Side-chain swaps in a nanobody against a Beijerinckiaceae host attachment protein

The target was a host attachment protein from Beijerinckiaceae, possibly a single domain of it: MHTRVRNRDWMVVCDDRKAIILENEGDAEYPILAVREVMEHASLANRDLDSDKPGRVWESATTARSAIEPADHHDLDEQSFLSDVAERLDALLAASRLQHLIMVAPPRALGVLRKLYSPALRSAIRAEVDQDLVKAPVGELEGKFAVR

The starting nanobody, numbered sequentially rather than by an antibody scheme, was: QVQLVESGGGLVQAGGSLRLSCAASGNTFSTVLVGWYRQTPGSQRELVATIFFDGDGYAGNTNYVDSVKGRFTISGDNAKNTVYLQMSSLKPEDTAVYYCNLENLAARNPDENDYWGQGTQVTVSS

In silico complex, binder last:
Amino acid sequence: MHTRVRNRDWMVVCDDRKAIILENEGDAEYPILAVREVMEHASLANRDLDSDKPGRVWESATTARSAIEPADHHDLDEQSFLSDVAERLDALLAASRLQHLIMVAPPRALGVLRKLYSPALRSAIRAEVDQDLVKAPVGELEGKFAVR
Amino acid sequence: QVQLVESGGGLVQAGGSLRLSCAASGNTFSTVLVGWYRQTPGSQRELVATIFFDGDGYAGNTNYVDSVKGRFTISGDNAKNTVYLQMSSLKPEDTAVYYCNLENLAARNPDENDYWGQGTQVTVSS
Repeated sequence: MHTRVRNRDWMVVCDDRKAIILENEGDAEYPILAVREVMEHASLANRDLDSDKPGRVWESATTARSAIEPADHHDLDEQSFLSDVAERLDALLAASRLQHLIMVAPPRALGVLRKLYSPALRSAIRAEVDQDLVKAPVGELEGKFAVR
Repeated sequence: QVQLVESGGGLVQAGGSLRLSCAASGNTFSTVLVGWYRQTPGSQRELVATIFFDGDGYAGNTNYVDSVKGRFTISGDNAKNTVYLQMSSLKPEDTAVYYCNLENLAARNPDENDYWGQGTQVTVSS
């Protein structure tokens, strides 16, 4: 099913480190997605995440962190960032800056977000799209969510 | 075309202050994310701070890495197409080459998504 963005719908495109919050100033046939806010989790937003070096984790050990990096530490960082995103959206709803939105995120991030939605935010979400589009240009997003 | 020129780096004693500037030419700050990154030899570039500019070119929200919160402030000056990083309470750990990055959030061509400056050295002596 092809998700459409309607006039004045908001769109949140996020993953575990970055969230781009947009508003459609156009309509469903010709979306015009205006970026309103960008949130980043700076401790996870380093440009080193595309490294192809297997088996060596010296960089995580040489940061100003403890000597051992357990797996559930990533879950807590991700949950904290996505909680901040959900809180920001609640603030925008409470201020009547948005009324409806489409949530776009990878399946793992959606799973975390669903546990964090307030009733108001859950009611405002028109659709969820389980794709990683944080790096997509706005023109690509407009094409993906236009009618046809 | 967008060119980014960083300035304001130098040598400073621990506890001191520096103000970095990133001047953009060939474009206005409209629907862009501008950031400061830093890199030490043998490491990948680390995000330091970002500032968002909306479609009208006004500064929006900012983000900081935890290690610089309360010490560094990112800001912009629309009239000069310039983004600043005010660095205070500098520590030897802040020693790095600082790079300005501009991400064009409205780019139609992937080759025009990202622009980087040449970098400016910041050295904090103990």

Every structure described here, and every gain, loss or lack of change, was estimated by computation rather than measured.

The first variant, F52W+A106W, put tryptophans into the binder's CDR2 and CDR3 loops. The starting design could not be placed reliably on the target, so neither old residue had known contacts. Predicted affinity was lower. The variant had no dependable placement either, leaving it unclear whether the added bulk was to blame.

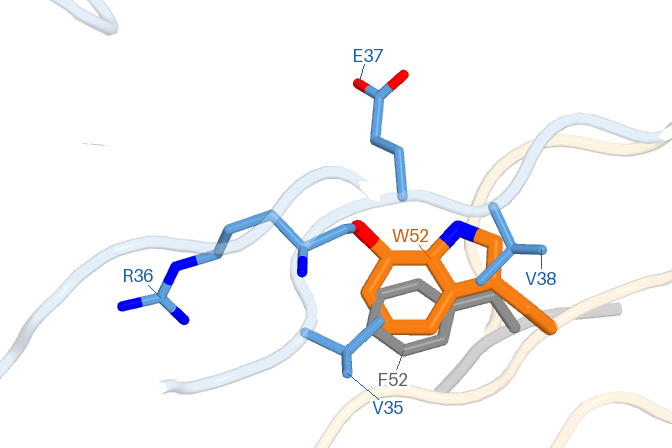
F52W beside target V35, R36, E37 and V38, with the old side chain gray, the new one orange and target residues blue. Only one of the repeated predictions is pictured each time, with dashes for its possible hydrogen bonds; the text counts only contacts that most of the models share.

L33D+L105A replaced two leucines of the starting design, both without assignable partners, with an acid in CDR1 and a small residue in CDR3. The pair was computed to be unfavorable. No clear binding geometry emerged, although the loss of hydrophobic surface that could be buried against the target was a plausible cause.

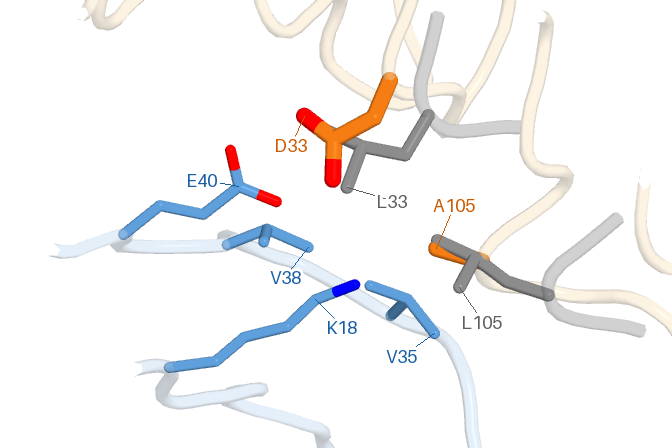
L33D+L105A with target K18, V35, V38 and E40.

N101H+L105D changed two CDR3 residues whose contacts were likewise unknown. It was expected to hurt, and the starting design remained the running best. The model again left the complex unresolved. Both variants that removed binder L105 had fared worse, hinting that the leucine was useful, but each carried a second swap.

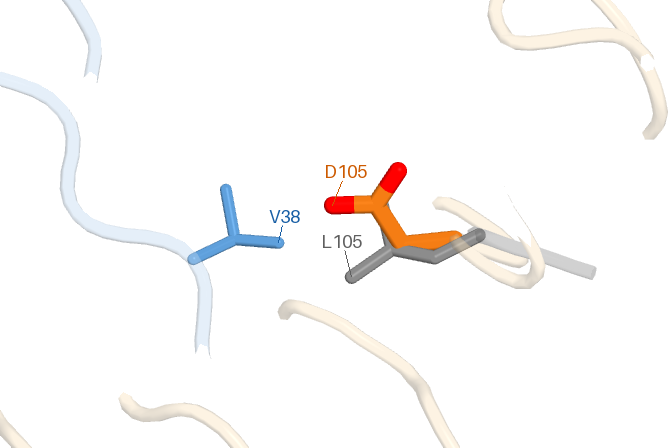
L105D near target V38, with the old binder laid onto the new pose.

P110S+N113Y exchanged a proline and an asparagine further along CDR3, neither with established contacts. This variant was predicted to bind better and became the running best. It also settled into a credible pose, with binder Y113 lying against target K135 and binder S110 grazing target P137. A tyrosine ring can cover the hydrocarbon part of a lysine, and removing proline frees the backbone, so either swap could have contributed.

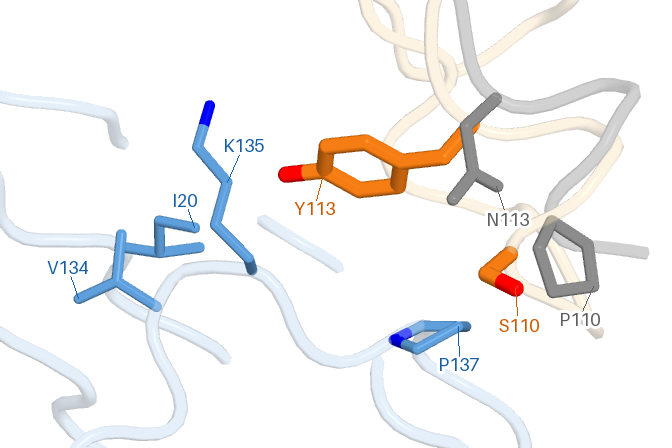
P110S+N113Y with target I20, V134, K135 and P137.

E103D shortened the CDR3 glutamate that formed a salt bridge with target K18 in the running best. The result was a large predicted loss. The binder no longer had a trustworthy placement, so the aspartate's contacts were unknown. Since the charge was unchanged, the likely difficulty was geometric: in this particular background, an acid one carbon shorter may have met the lysine poorly.

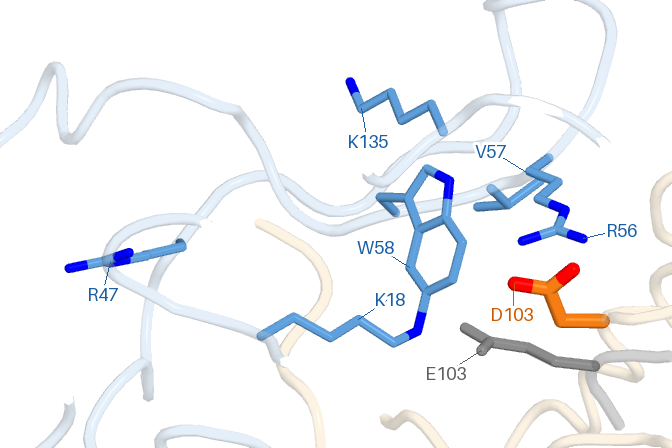
E103D with target K18, R47, R56, V57, W58 and K135.

E103I+R108N altered two salt-bridging residues, binder E103 paired with target K18 and binder R108 paired with target E142. Predicted affinity fell. No reliable pose remained to inspect, but neither neutral replacement could form an ion pair, which probably mattered. The cost could not be divided between the two swaps.

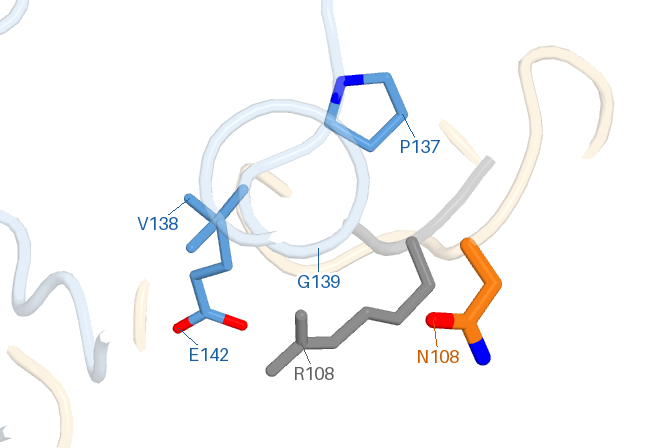
R108N with target P137, V138, G139 and E142.

E103R+S110A reversed the charge facing target K18 and removed the hydroxyl from a serine that lightly touched target P137. It was computed to be strongly unfavorable. The new contacts could not be determined. Repulsion between arginine and the target lysine was a reasonable inference, though the alanine's share was not isolated.

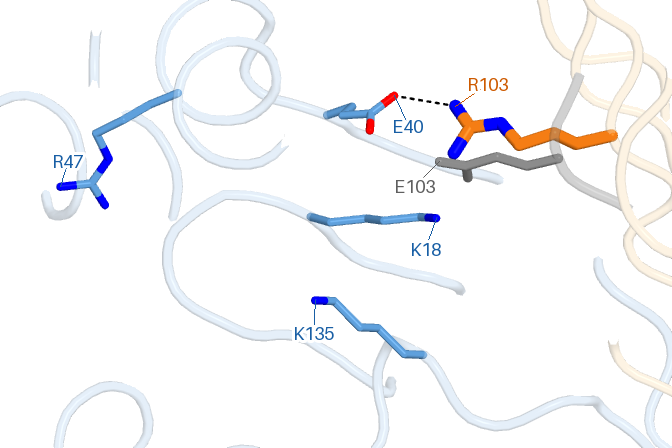
E103R with target K18, E40, R47 and K135.

A106G+S110R changed two CDR3 residues at the margin of the interface, where they brushed target V138 and P137, respectively. Predicted affinity was about the same, and the swaps were not kept. Binder G106 still brushed target V138, while binder R110 skimmed target K135, A136, P137 and E140. The longer side chain formed no salt bridge, and its glancing contacts apparently added little.

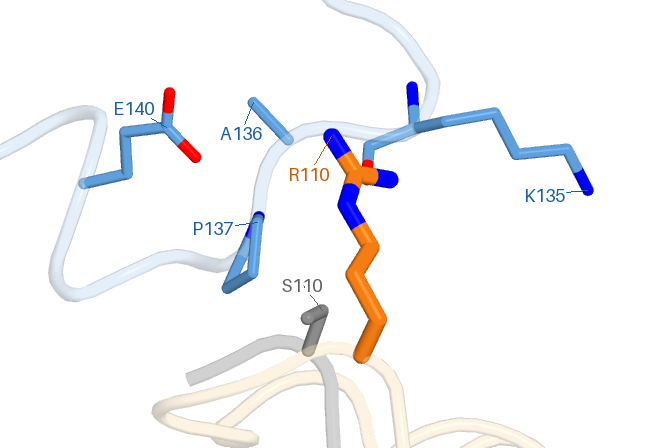
S110R with target K135, A136, P137 and E140.

N109S+Y113T shrank a CDR3 asparagine that grazed target P137 and the tyrosine that rested on target K135. The effect was computed to be roughly neutral, so the running best stood. The pose shifted, and both new residues made only faint contact with target P137. The tyrosine's packing therefore seemed dispensable here, or else the rearrangement made up for it.

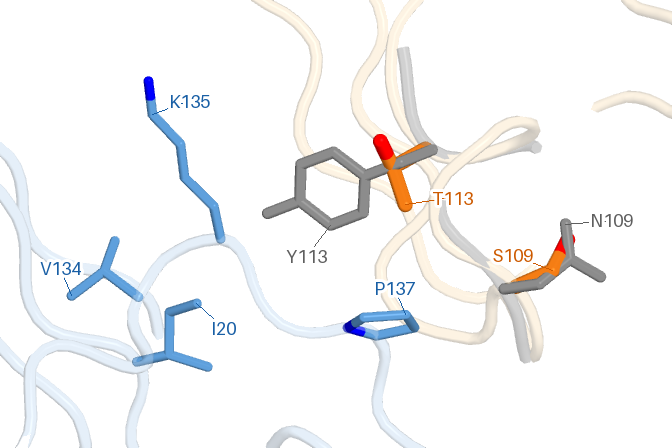
N109S+Y113T with target I20, V134, K135 and P137.

T50S removed a methyl group from the CDR2 threonine that hydrogen-bonded to target E40. This single swap brought a predicted gain and was carried forward. Serine kept the hydrogen bond, and two binder framework residues picked up contacts: N61 packed against target E37, and N63 hydrogen-bonded to the backbone of target V38. The smaller side chain probably let this face of the nanobody sit more snugly along the target strand.

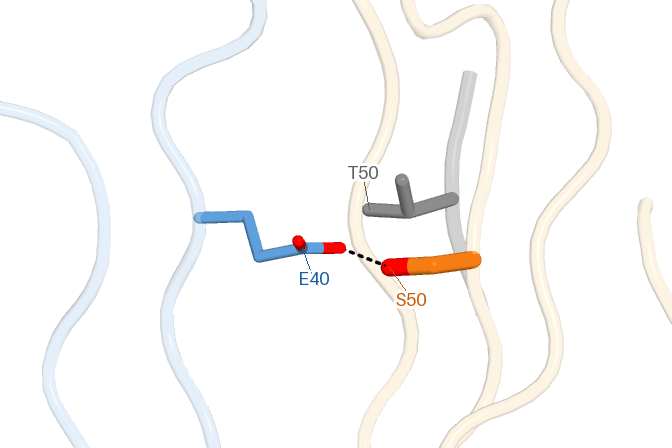
T50S with target E40.

L33I+S50Y changed the branching of the CDR1 leucine that packed against target V38 and enlarged the serine bonded to target E40. The variant was predicted to bind far worse. It had no well-defined pose. Given that serine had been preferred even to threonine, crowding by tyrosine was a likely cause, although the isoleucine might also have fitted badly.

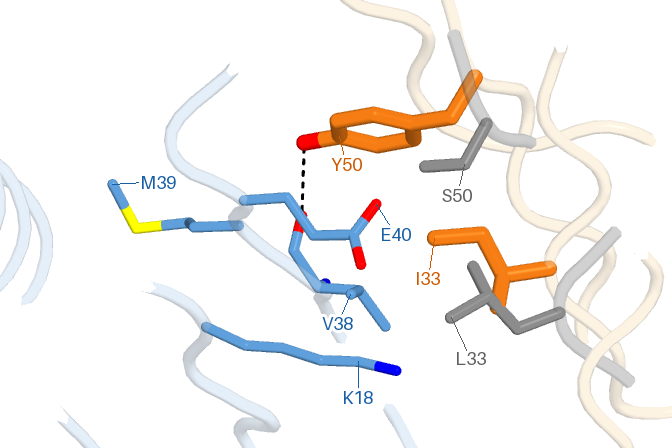
L33I+S50Y with target K18, V38, M39 and E40.

E103D+A106G revisited two earlier swaps, now in the design carrying S50. Binder E103 was still paired with target K18, and binder A106 had no persistent contact. Predicted affinity was higher, and both swaps joined the running best. D103 made the salt bridge to target K18, while G106 made no lasting contact. The aspartate that had caused a large predicted loss alone was thus acceptable here. Glycine may have let the loop adjust to the shorter acid, or T50S may have changed the approach to the lysine; the variants did not separate these explanations.

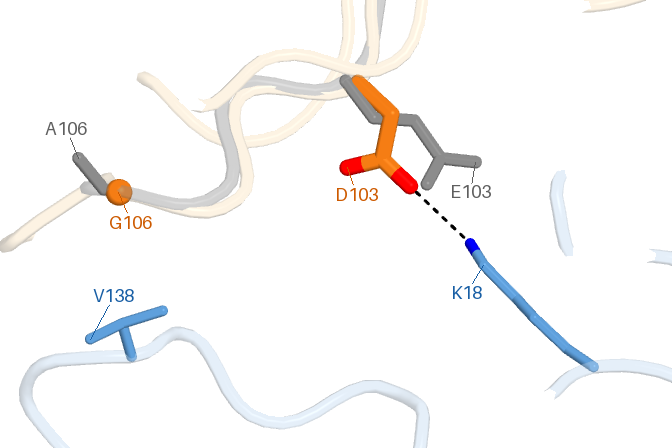
E103D+A106G with target K18 and V138, the old binder laid onto the new pose.

N104D+N109S replaced two CDR3 asparagines, neither of which then touched the target consistently. The pair was computed to be favorable and was retained. The pose shifted, but neither new residue gained a steady partner, so direct contacts did not explain the improvement.

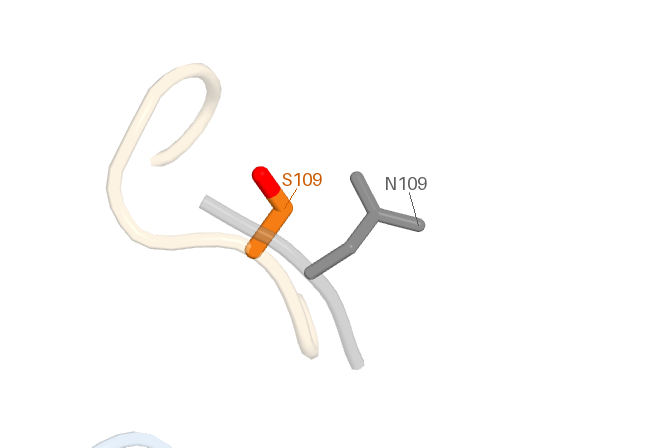
N109S, with no target residue close enough to be drawn.

R108I+D114S removed two charges from CDR3. Binder R108 by now only skimmed target P137, G139 and E142, and binder D114 had no stable contact. The swaps were expected to help, and this variant became the running best. Neither new residue engaged the target steadily, but binder L105 gained packing against target I20 and V35, and binder Y113 regained it against target K135. The benefit was probably indirect, through a loop shape that presented those side chains better.

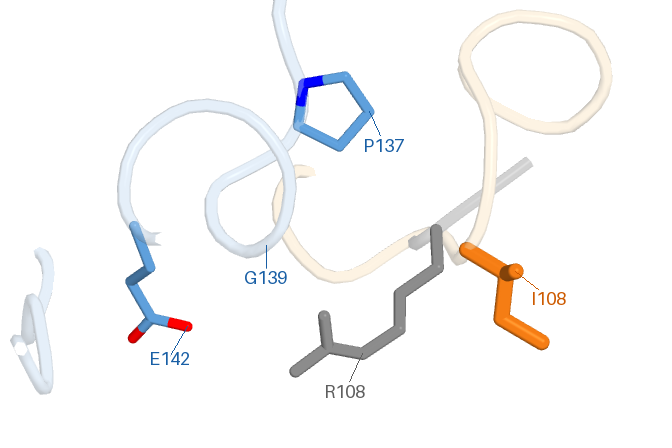
R108I with target P137, G139 and E142.

F52H+A107M changed the CDR2 phenylalanine that lay across target V35, R36, E37 and V38, along with a CDR3 alanine that grazed target P137. Predicted affinity was much lower. The complex could no longer be modelled with confidence. Histidine is smaller and more polar than phenylalanine and may have covered that strand poorly, though the longer methionine could also have interfered.

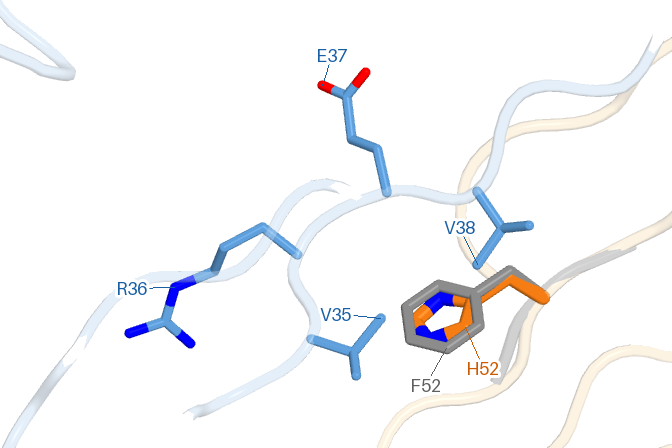
F52H with target V35, R36, E37 and V38, the variant laid onto the earlier design's pose.

T31L+L105R altered two binder residues that packed against target V35. Binder L105 also contacted target I20 and shared a backbone hydrogen bond with target V138. A large predicted loss followed, with no dependable pose. Placing a charge against that hydrophobic patch was the likeliest problem. This agreed with the earlier variants lacking L105, although none tested that position alone.

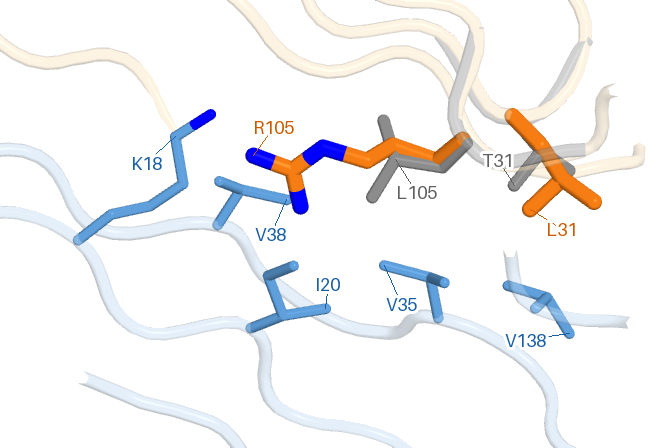
T31L+L105R with target K18, I20, V35, V38 and V138, the variant laid onto the earlier design's pose.

L33Q+S50Y put a polar amide in place of the leucine resting on target V38 and E40, and a tyrosine in place of the serine bonded to target E40. The combination was expected to hurt badly. Its contacts could not be resolved. Both variants with binder Y50 had suffered large predicted losses, consistent with limited room there, but both had also given up L33.

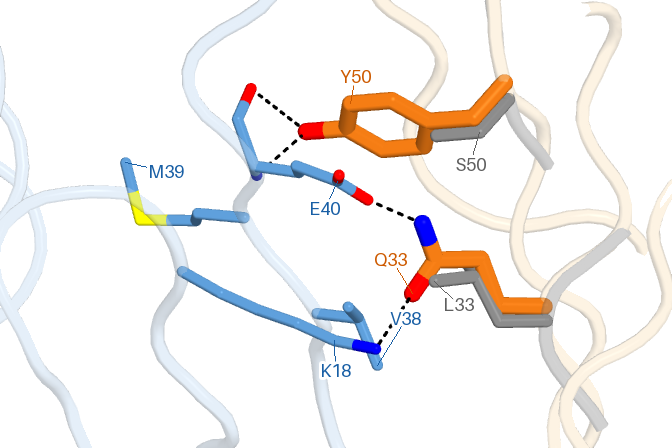
L33Q+S50Y with target K18, V38, M39 and E40.

The best design overall carried T50S+E103D+N104D+A106G+R108I+N109S+P110S+N113Y+D114S. It was predicted to bind far better than the start, and its interface was modelled with confidence. Its sequence was: QVQLVESGGGLVQAGGSLRLSCAASGNTFSTVLVGWYRQTPGSQRELVASIFFDGDGYAGNTNYVDSVKGRFTISGDNAKNTVYLQMSSLKPEDTAVYYCNLDDLGAISSDEYSYWGQGTQVTVSS

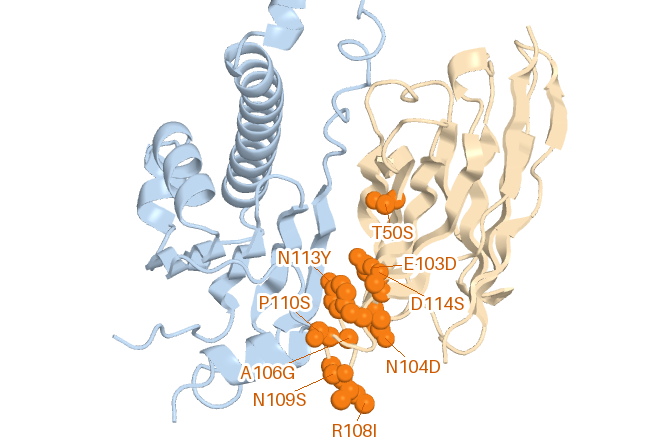
The whole final complex, with the target pale blue, the binder pale orange and the side chains that differ from the start as orange spheres.

Taken together, the predictions favored a binder that covered the target strand from V35 to E40 with hydrophobic side chains and compact hydrogen-bonding ones. Binder F52 spanned target V35 to V38, binder T31 met target V35, and binder L33 rested on target V38 and E40. At binder position 50, serine was preferred to threonine as the partner of target E40, the only predicted gain traced to a single swap. The framework took part too: binder N61 and N63 hydrogen-bonded to the strand's backbone, and binder L47 and V65 packed against target A42.

In CDR3, the predictions favored an acid at 103 facing target K18, with the suitable length depending on the surrounding sequence, and a leucine at 105 against target I20 and V35. Binder Y113 packed against target K135 and P137 and hydrogen-bonded to the backbone of target V134, though it had appeared replaceable earlier. Loop positions with little direct contact were also worth varying. The changes the predictions argued against, all tested within paired swaps, were a neutral or positive residue at 103, a small or charged one at 105, a bulky ring at 50, and replacement of binder L33 or F52.